Student: The target is a DUF2007 domain-containing protein from Bacteroidota.

Target sequence: MKDKLVNLVTYRYNHRAEILKDKLEEESIECFVTNASAFGQVIGFRVMVFEKDLEEAMKVYKHIQSLYEDHSTDVLEGPEEEEE

Starting minibinder: NLPPGTIRITPRLLRRIFERQREMIEEIRRLAEAGRTAEARALAAQYIENRADMIRTLRRWLN

Predicted structure:
Amino acid sequence: MKDKLVNLVTYRYNHRAEILKDKLEEESIECFVTNASAFGQVIGFRVMVFEKDLEEAMKVYKHIQSLYEDHSTDVLEGPEEEEE
Amino acid sequence: NLPPGTIRITPRLLRRIFERQREMIEEIRRLAEAGRTAEARALAAQYIENRADMIRTLRRWLN
Repeated sequence: MKDKLVNLVTYRYNHRAEILKDKLEEESIECFVTNASAFGQVIGFRVMVFEKDLEEAMKVYKHIQSLYEDHSTDVLEGPEEEEE
Repeated sequence: NLPPGTIRITPRLLRRIFERQREMIEEIRRLAEAGRTAEARALAAQYIENRADMIRTLRRWLN
């Protein structure tokens, strides 16, 4: 039951989603970037992973976010667990 | 302070990032041509912010 896709993060900016995807793939974590849309308009970029990989993917995400100086304003929908 | 590390931006990743920017411009054009002016304007504003952040990010990490 842990092989369903879940949302890791939804970014405001597509390049940040692509960077995260690239780094997840480097860690051999399968992931997908898709558009988040409302009323036919793209409003964000969703990075999805399998639920079984969510814990490892979270570590990659937190590391990458720590490298941005303005890391609090680029995320439209954060991970389910936004801990330490 | 300077970031302790950088993220390697490969030519392949850079190509994907620019392709996504191009797709956004094409969508803006399609909305405008369809008469969906408010939506085209909103996406154009988003594109401008996206591009500014992209340039800032790439300048920071293309080393």

Tutor: Every structure and effect on binding here comes from computed models of the complex, with nothing measured.

Student: What does R8K do in the binder's opening loop?

Tutor: It is predicted to be neutral. Lysine keeps the backbone hydrogen bond to target Lys23 but loses arginine's salt bridge with target Glu26, suggesting that this bridge contributes little. The starting design stays.

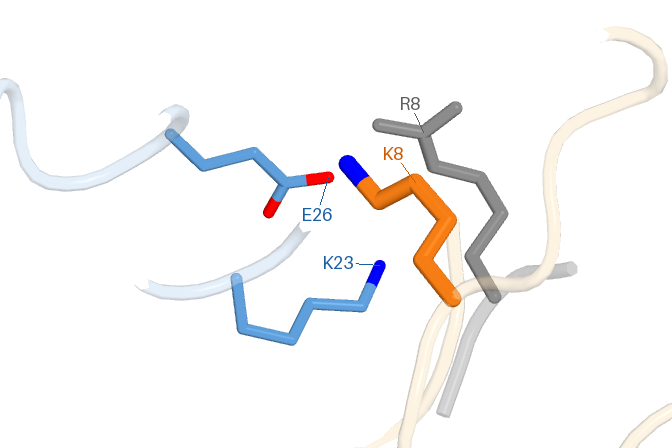
R8K, with the old side chain in gray, the new one in orange and target Lys23 and Glu26 in blue. Throughout, dashed lines are the polar contacts of just the one model drawn; a bond that most other predictions lack is treated as absent in the text.

Student: What about R56D, in helix 2?

Tutor: Affinity is expected to stay about the same. Neither side chain makes a steady target contact, which probably explains why reversing the charge matters so little. Arg56 remains.

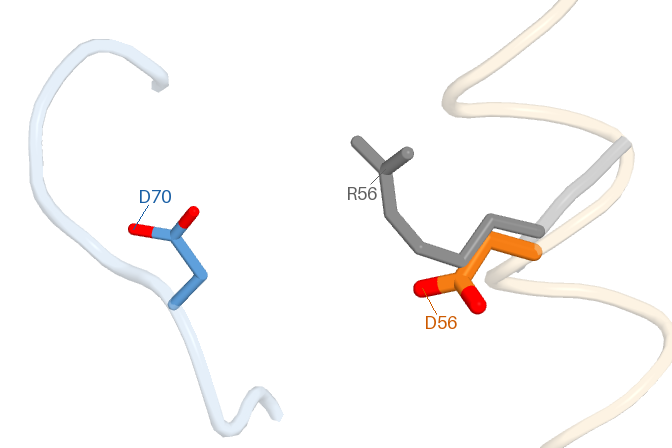
R56D, shown with target Asp70.

Student: And E49P, in the same helix?

Tutor: That is predicted to be strongly deleterious. Binder Glu49 only grazes target Arg12 and Tyr13, yet with proline the binder can no longer be placed reliably. Proline lacks the backbone NH that helical hydrogen bonds need, so it may distort helix 2.

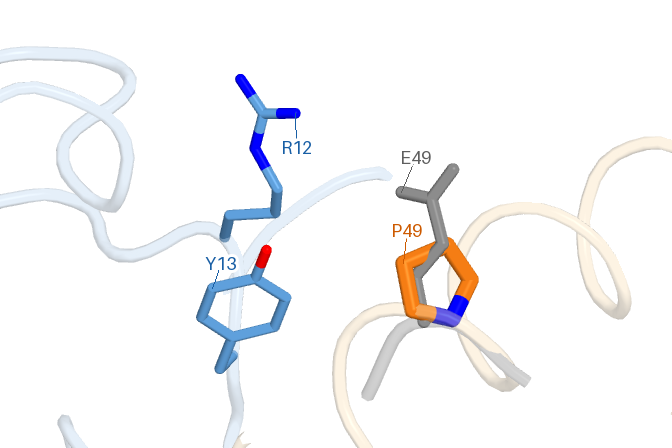
E49P laid onto the earlier design's pose, with target Arg12 and Tyr13.

Student: How does I7Y fare in the opening loop?

Tutor: Its predicted effect is neutral, so Ile7 stays. Isoleucine rests against target Ile19, Ile64 and Leu67. Tyrosine trades Leu67 for target Lys23 and hydrogen-bonds to target Asp22, while binder Ile9 and Met24 lose their packing. The gains and losses may cancel.

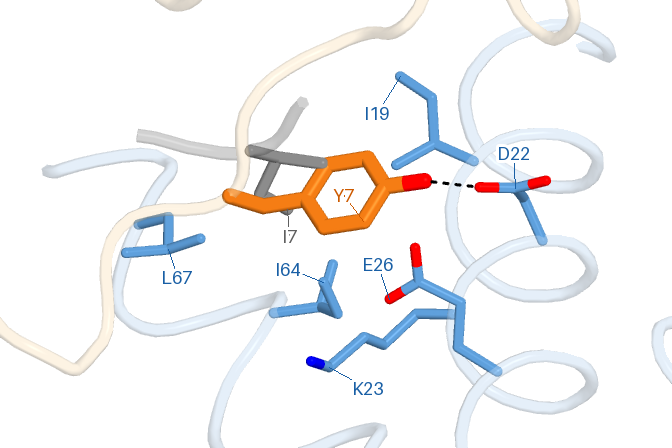
I7Y among target Ile19, Asp22, Lys23, Ile64 and Leu67.

Student: What happens with R20A, in helix 1?

Tutor: It is expected to enhance affinity, making this the best design so far. Arginine's packing and salt bridge with target Glu18 give way to a backbone hydrogen bond with target Asn14, and binder Glu49 gains a salt bridge to target Arg12. A small, helix-friendly residue may let the binder settle more favorably.

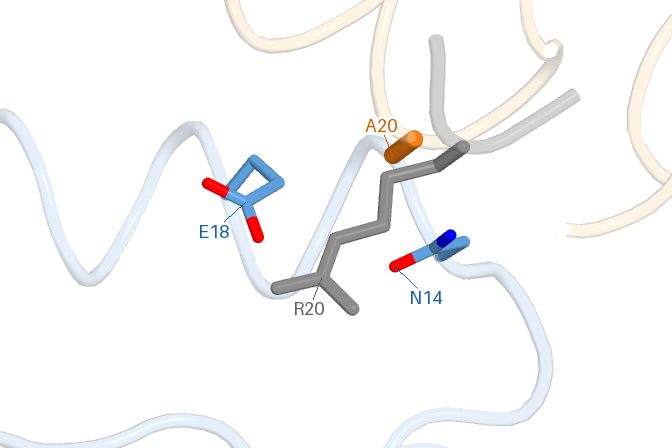
R20A beside target Asn14 and Glu18.

Student: With Ala20 carried forward, what does Q46L do in helix 2?

Tutor: This substitution is predicted to be beneficial and is kept. Glutamine only brushes target Arg12 and the strand from Val42 to Phe45, whereas leucine nestles against Arg12, Val42, Ile43 and Phe45. Binder Ala42 also gains contact with target Gln41. That largely nonpolar strand probably suits leucine better than a polar amide, which is costly to remove from water.

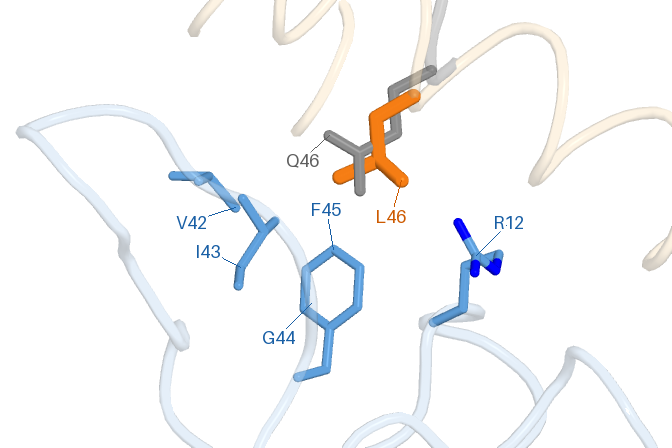
Q46L with target Arg12 and Val42 through Phe45.

Student: What about L62M, near the binder's C-terminus?

Tutor: No real change in affinity is expected. Neither leucine nor methionine engages the target steadily from this loop, and Leu62 stays.

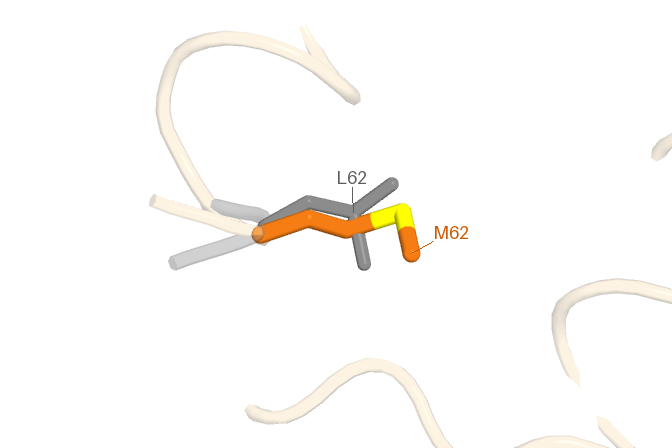
L62M, with no target residue close enough to draw.

Student: And A20P, back in helix 1?

Tutor: It is expected to reduce affinity sharply. In the best design so far, Ala20 sits lightly against target Asn14 and Glu18. Proline packs against Asn14, but binder Met24, Ala42 and Leu43 lose their contacts with the target strand. It probably bends the helix and displaces those residues, so compactness alone seems insufficient here.

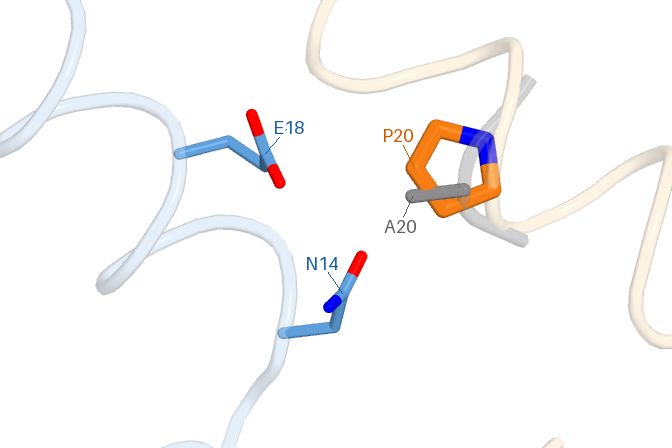
A20P beside target Asn14 and Glu18.

Student: What does A42Y do in helix 2?

Tutor: The prediction is neutral. Tyrosine keeps alanine's contact with target Gln41 and also reaches target Ile43. The added contact brings no evident benefit, and alanine is retained.

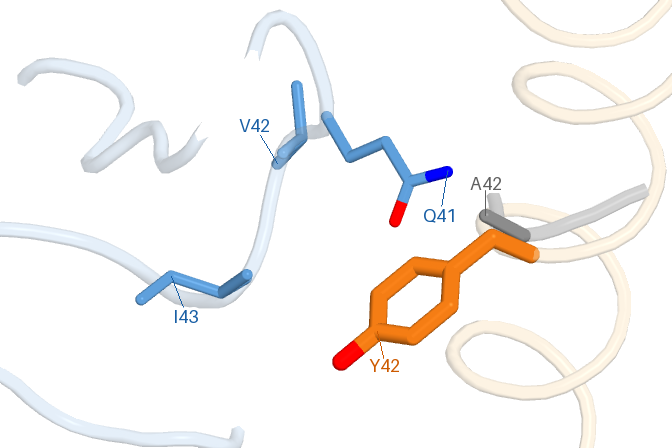
A42Y with target Gln41, Val42 and Ile43.

Student: How about M54H, farther along that helix?

Tutor: It is predicted to be deleterious. Both residues lie against target His15 and make a backbone hydrogen bond to it, so the contacts do not explain the difference. Flexible, nonpolar methionine may simply fit better than a rigid, polar ring.

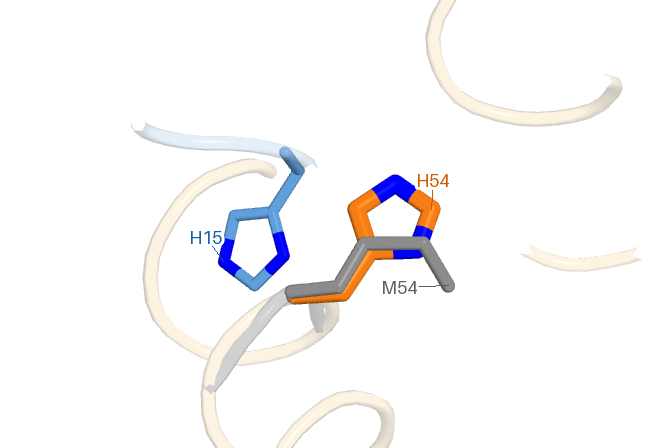
M54H beside target His15.

Student: And N50F, also in helix 2?

Tutor: Reduced affinity is expected. Binder Asn50 hydrogen-bonds to the backbone of target Arg12 and Asn14 while resting against Tyr13. Phenylalanine touches these residues and target Phe45, but its ring cannot make those bonds, and binder Met24, Ala42 and Leu46 each lose contact with part of the target strand. A small amide appears to suit this spot better than bulk.

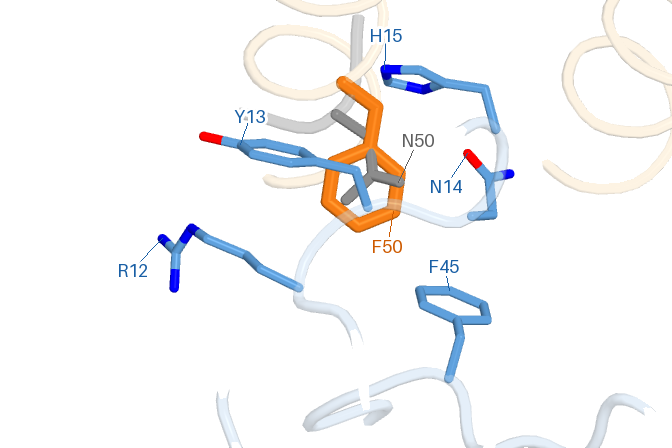
N50F with target Arg12, Tyr13, Asn14, His15 and Phe45.

Student: What does D53V do, one helical turn away?

Tutor: It is predicted to be neutral and is not kept. Valine preserves the packing against target Tyr13 and His15, but loses aspartate's hydrogen bond to His15 and salt bridge with target Arg16. New hydrogen bonds, from binder Glu49 to Tyr13 and binder Thr57 to His15, may compensate.

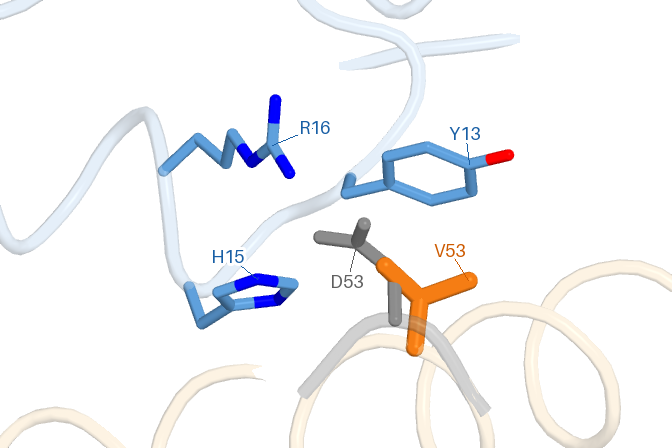
D53V with target Tyr13, His15 and Arg16.

Student: What about L13H, in helix 1?

Tutor: A large reduction in affinity is expected. Leucine lies against Ile19 and Asp22 on a target helix, while the histidine design has no dependable predicted placement. Its contacts are therefore unknown, but a polar ring may be a poor replacement for leucine beside nonpolar Ile19.

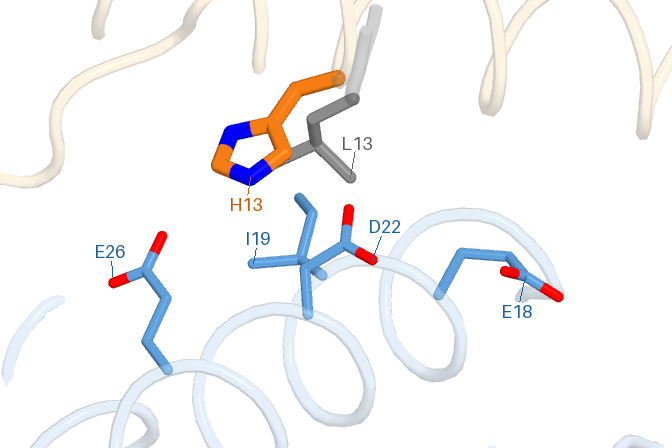
L13H with target Glu18, Ile19, Asp22 and Glu26.

Student: And R12Y, at the neighboring binder position?

Tutor: That design is predicted to bind about as well as the best design so far. The salt bridge with target Asp22 dwindles to a glancing contact, so it seems dispensable. Binder Arg12 stays, since tyrosine offers no gain.

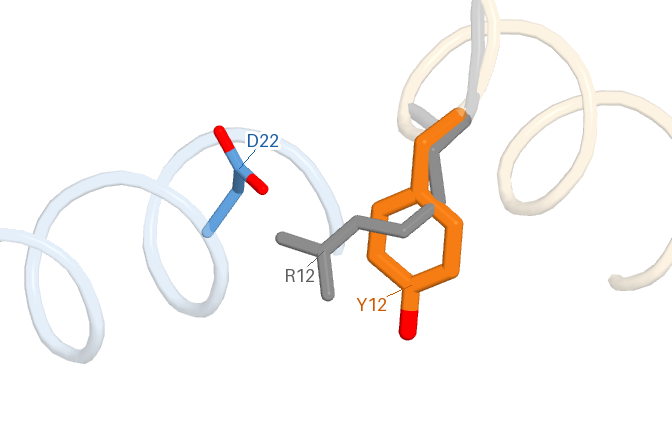
R12Y beside target Asp22.

Student: Returning to the opening loop, what does I7L do?

Tutor: It is expected to leave affinity much as it is. Here binder Ile7 contacts target Ile64 and Leu67, and leucine exchanges Ile64 for target Lys23. Together with tyrosine, this suggests that the position accepts several hydrophobic shapes. Isoleucine remains.

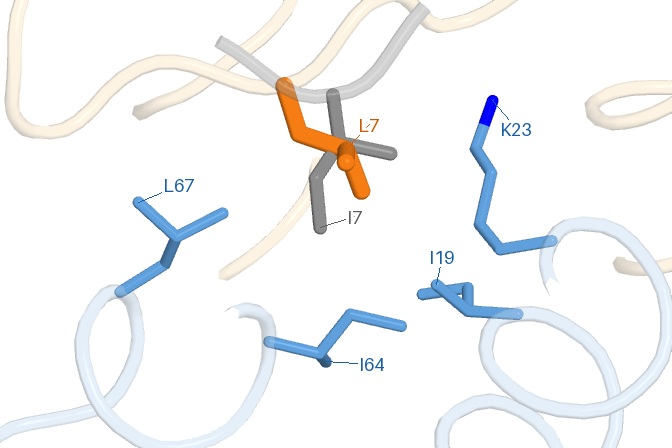
I7L among target Ile19, Lys23, Ile64 and Leu67.

Student: How does W61F fare, at the end of helix 2?

Tutor: It is predicted to be beneficial, and joins R20A and Q46L in the best design so far. Tryptophan touches target Ile19, Leu67 and Tyr68. Phenylalanine keeps only Tyr68, which binder Ile7 now reaches too. The smaller ring may allow a better fit around that tyrosine, though the contacts alone do not establish why.

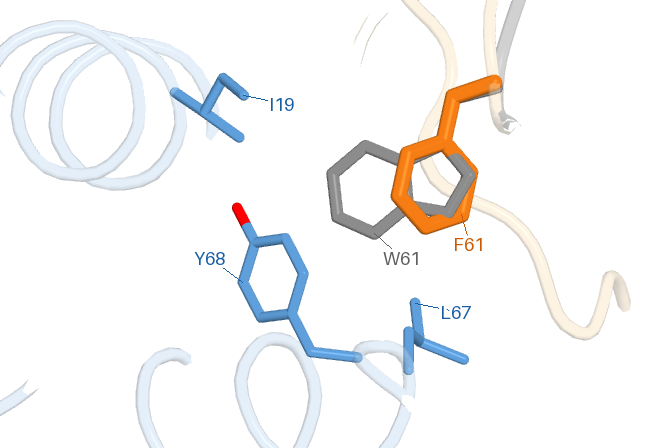
W61F with target Ile19, Leu67 and Tyr68.

Student: What about T57S, one turn earlier?

Tutor: The predicted effect is strongly deleterious. Threonine sits against target His15, whereas serine only skims target His15, Arg16 and Tyr68. Serine keeps the hydroxyl but lacks the methyl group, so that small piece of nonpolar packing probably matters a great deal.

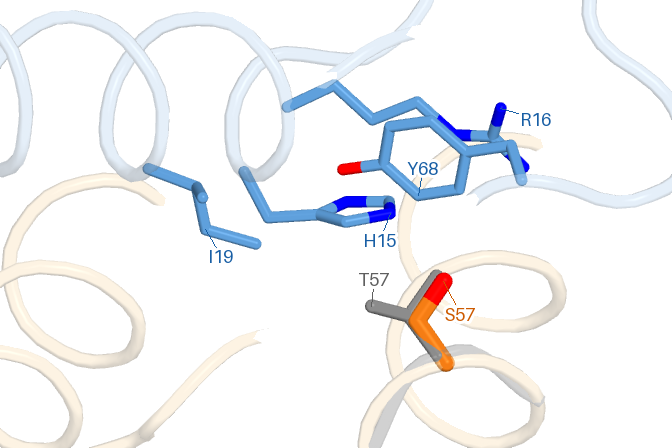
T57S with target His15, Arg16, Ile19 and Tyr68.

Student: And D53E, in the same helix?

Tutor: Little change in affinity is expected, so Asp53 stays. Glutamate keeps the packing against target Tyr13 and His15 and the salt bridge with target Arg16, and remains near the like-charged target Asp70. The hydrogen bond to His15 goes, but binder Thr57 gains one, as in the valine design. The packing common to all these residues may matter more than charge.

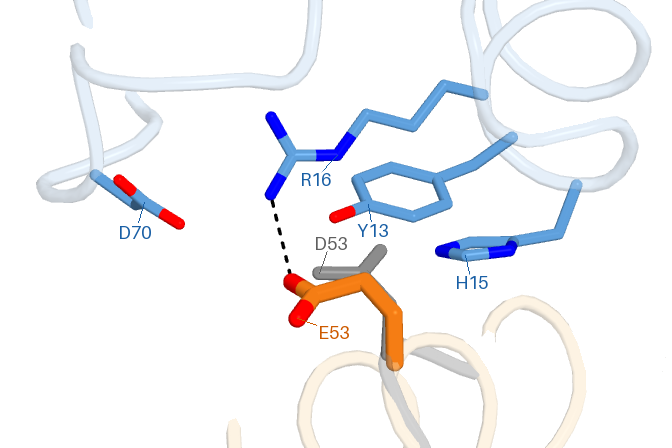
D53E with target Tyr13, His15, Arg16 and Asp70.

Student: What does L2R do, near the binder's N-terminus?

Tutor: It is predicted to be neutral and is not carried forward. Neither residue holds a steady target contact from this loop, so the added charge apparently finds no partner.

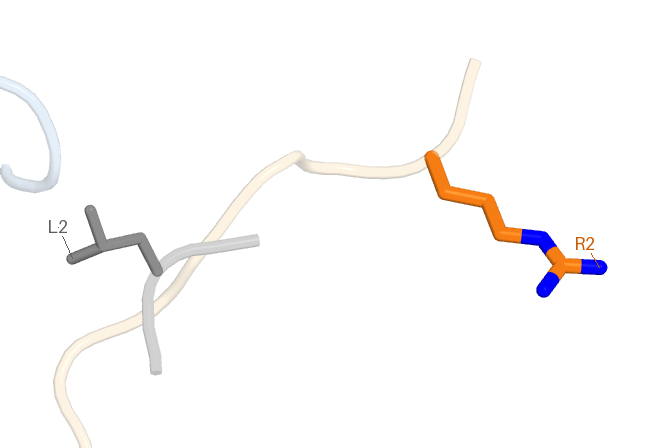
L2R with the old binder laid onto the new pose and no target residue close enough to draw.

Student: Which design is best overall?

Tutor: The one combining R20A, Q46L and W61F. Together they are expected to enhance affinity greatly over the start, and the interface is predicted with confidence.

Final sequence: NLPPGTIRITPRLLRRIFEAQREMIEEIRRLAEAGRTAEARALAALYIENRADMIRTLRRFLN

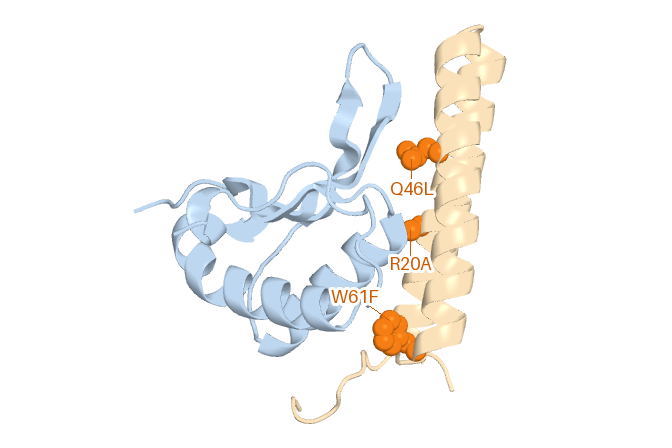
The final complex, with the target in pale blue, the binder in pale orange and the R20A, Q46L and W61F side chains as orange spheres.

Student: So what does this target want from a binder?

Tutor: The predictions favor close packing around target His15 and Ile19, with binder Met54 and Thr57 against the histidine and Leu13 against the isoleucine. They favor a small amide at binder position 50, to hydrogen-bond with the target backbone, and a nonpolar side chain such as leucine at 46, to cover target Val42, Ile43 and Phe45. Fit seems to count for more than bulk: alanine is preferred to arginine at binder position 20, beside target Asn14, and phenylalanine to tryptophan at 61, beside target Tyr68.

Binder positions 7, 42 and 53 tolerate the alternatives tried, as do 2, 56 and 62, which lack steady target contacts. The salt bridges from binder positions 8, 12 and 53 each appear replaceable. The predictions disfavor proline at helical positions 20 and 49, histidine at 13 or 54, phenylalanine at 50, and trimming Thr57 to serine.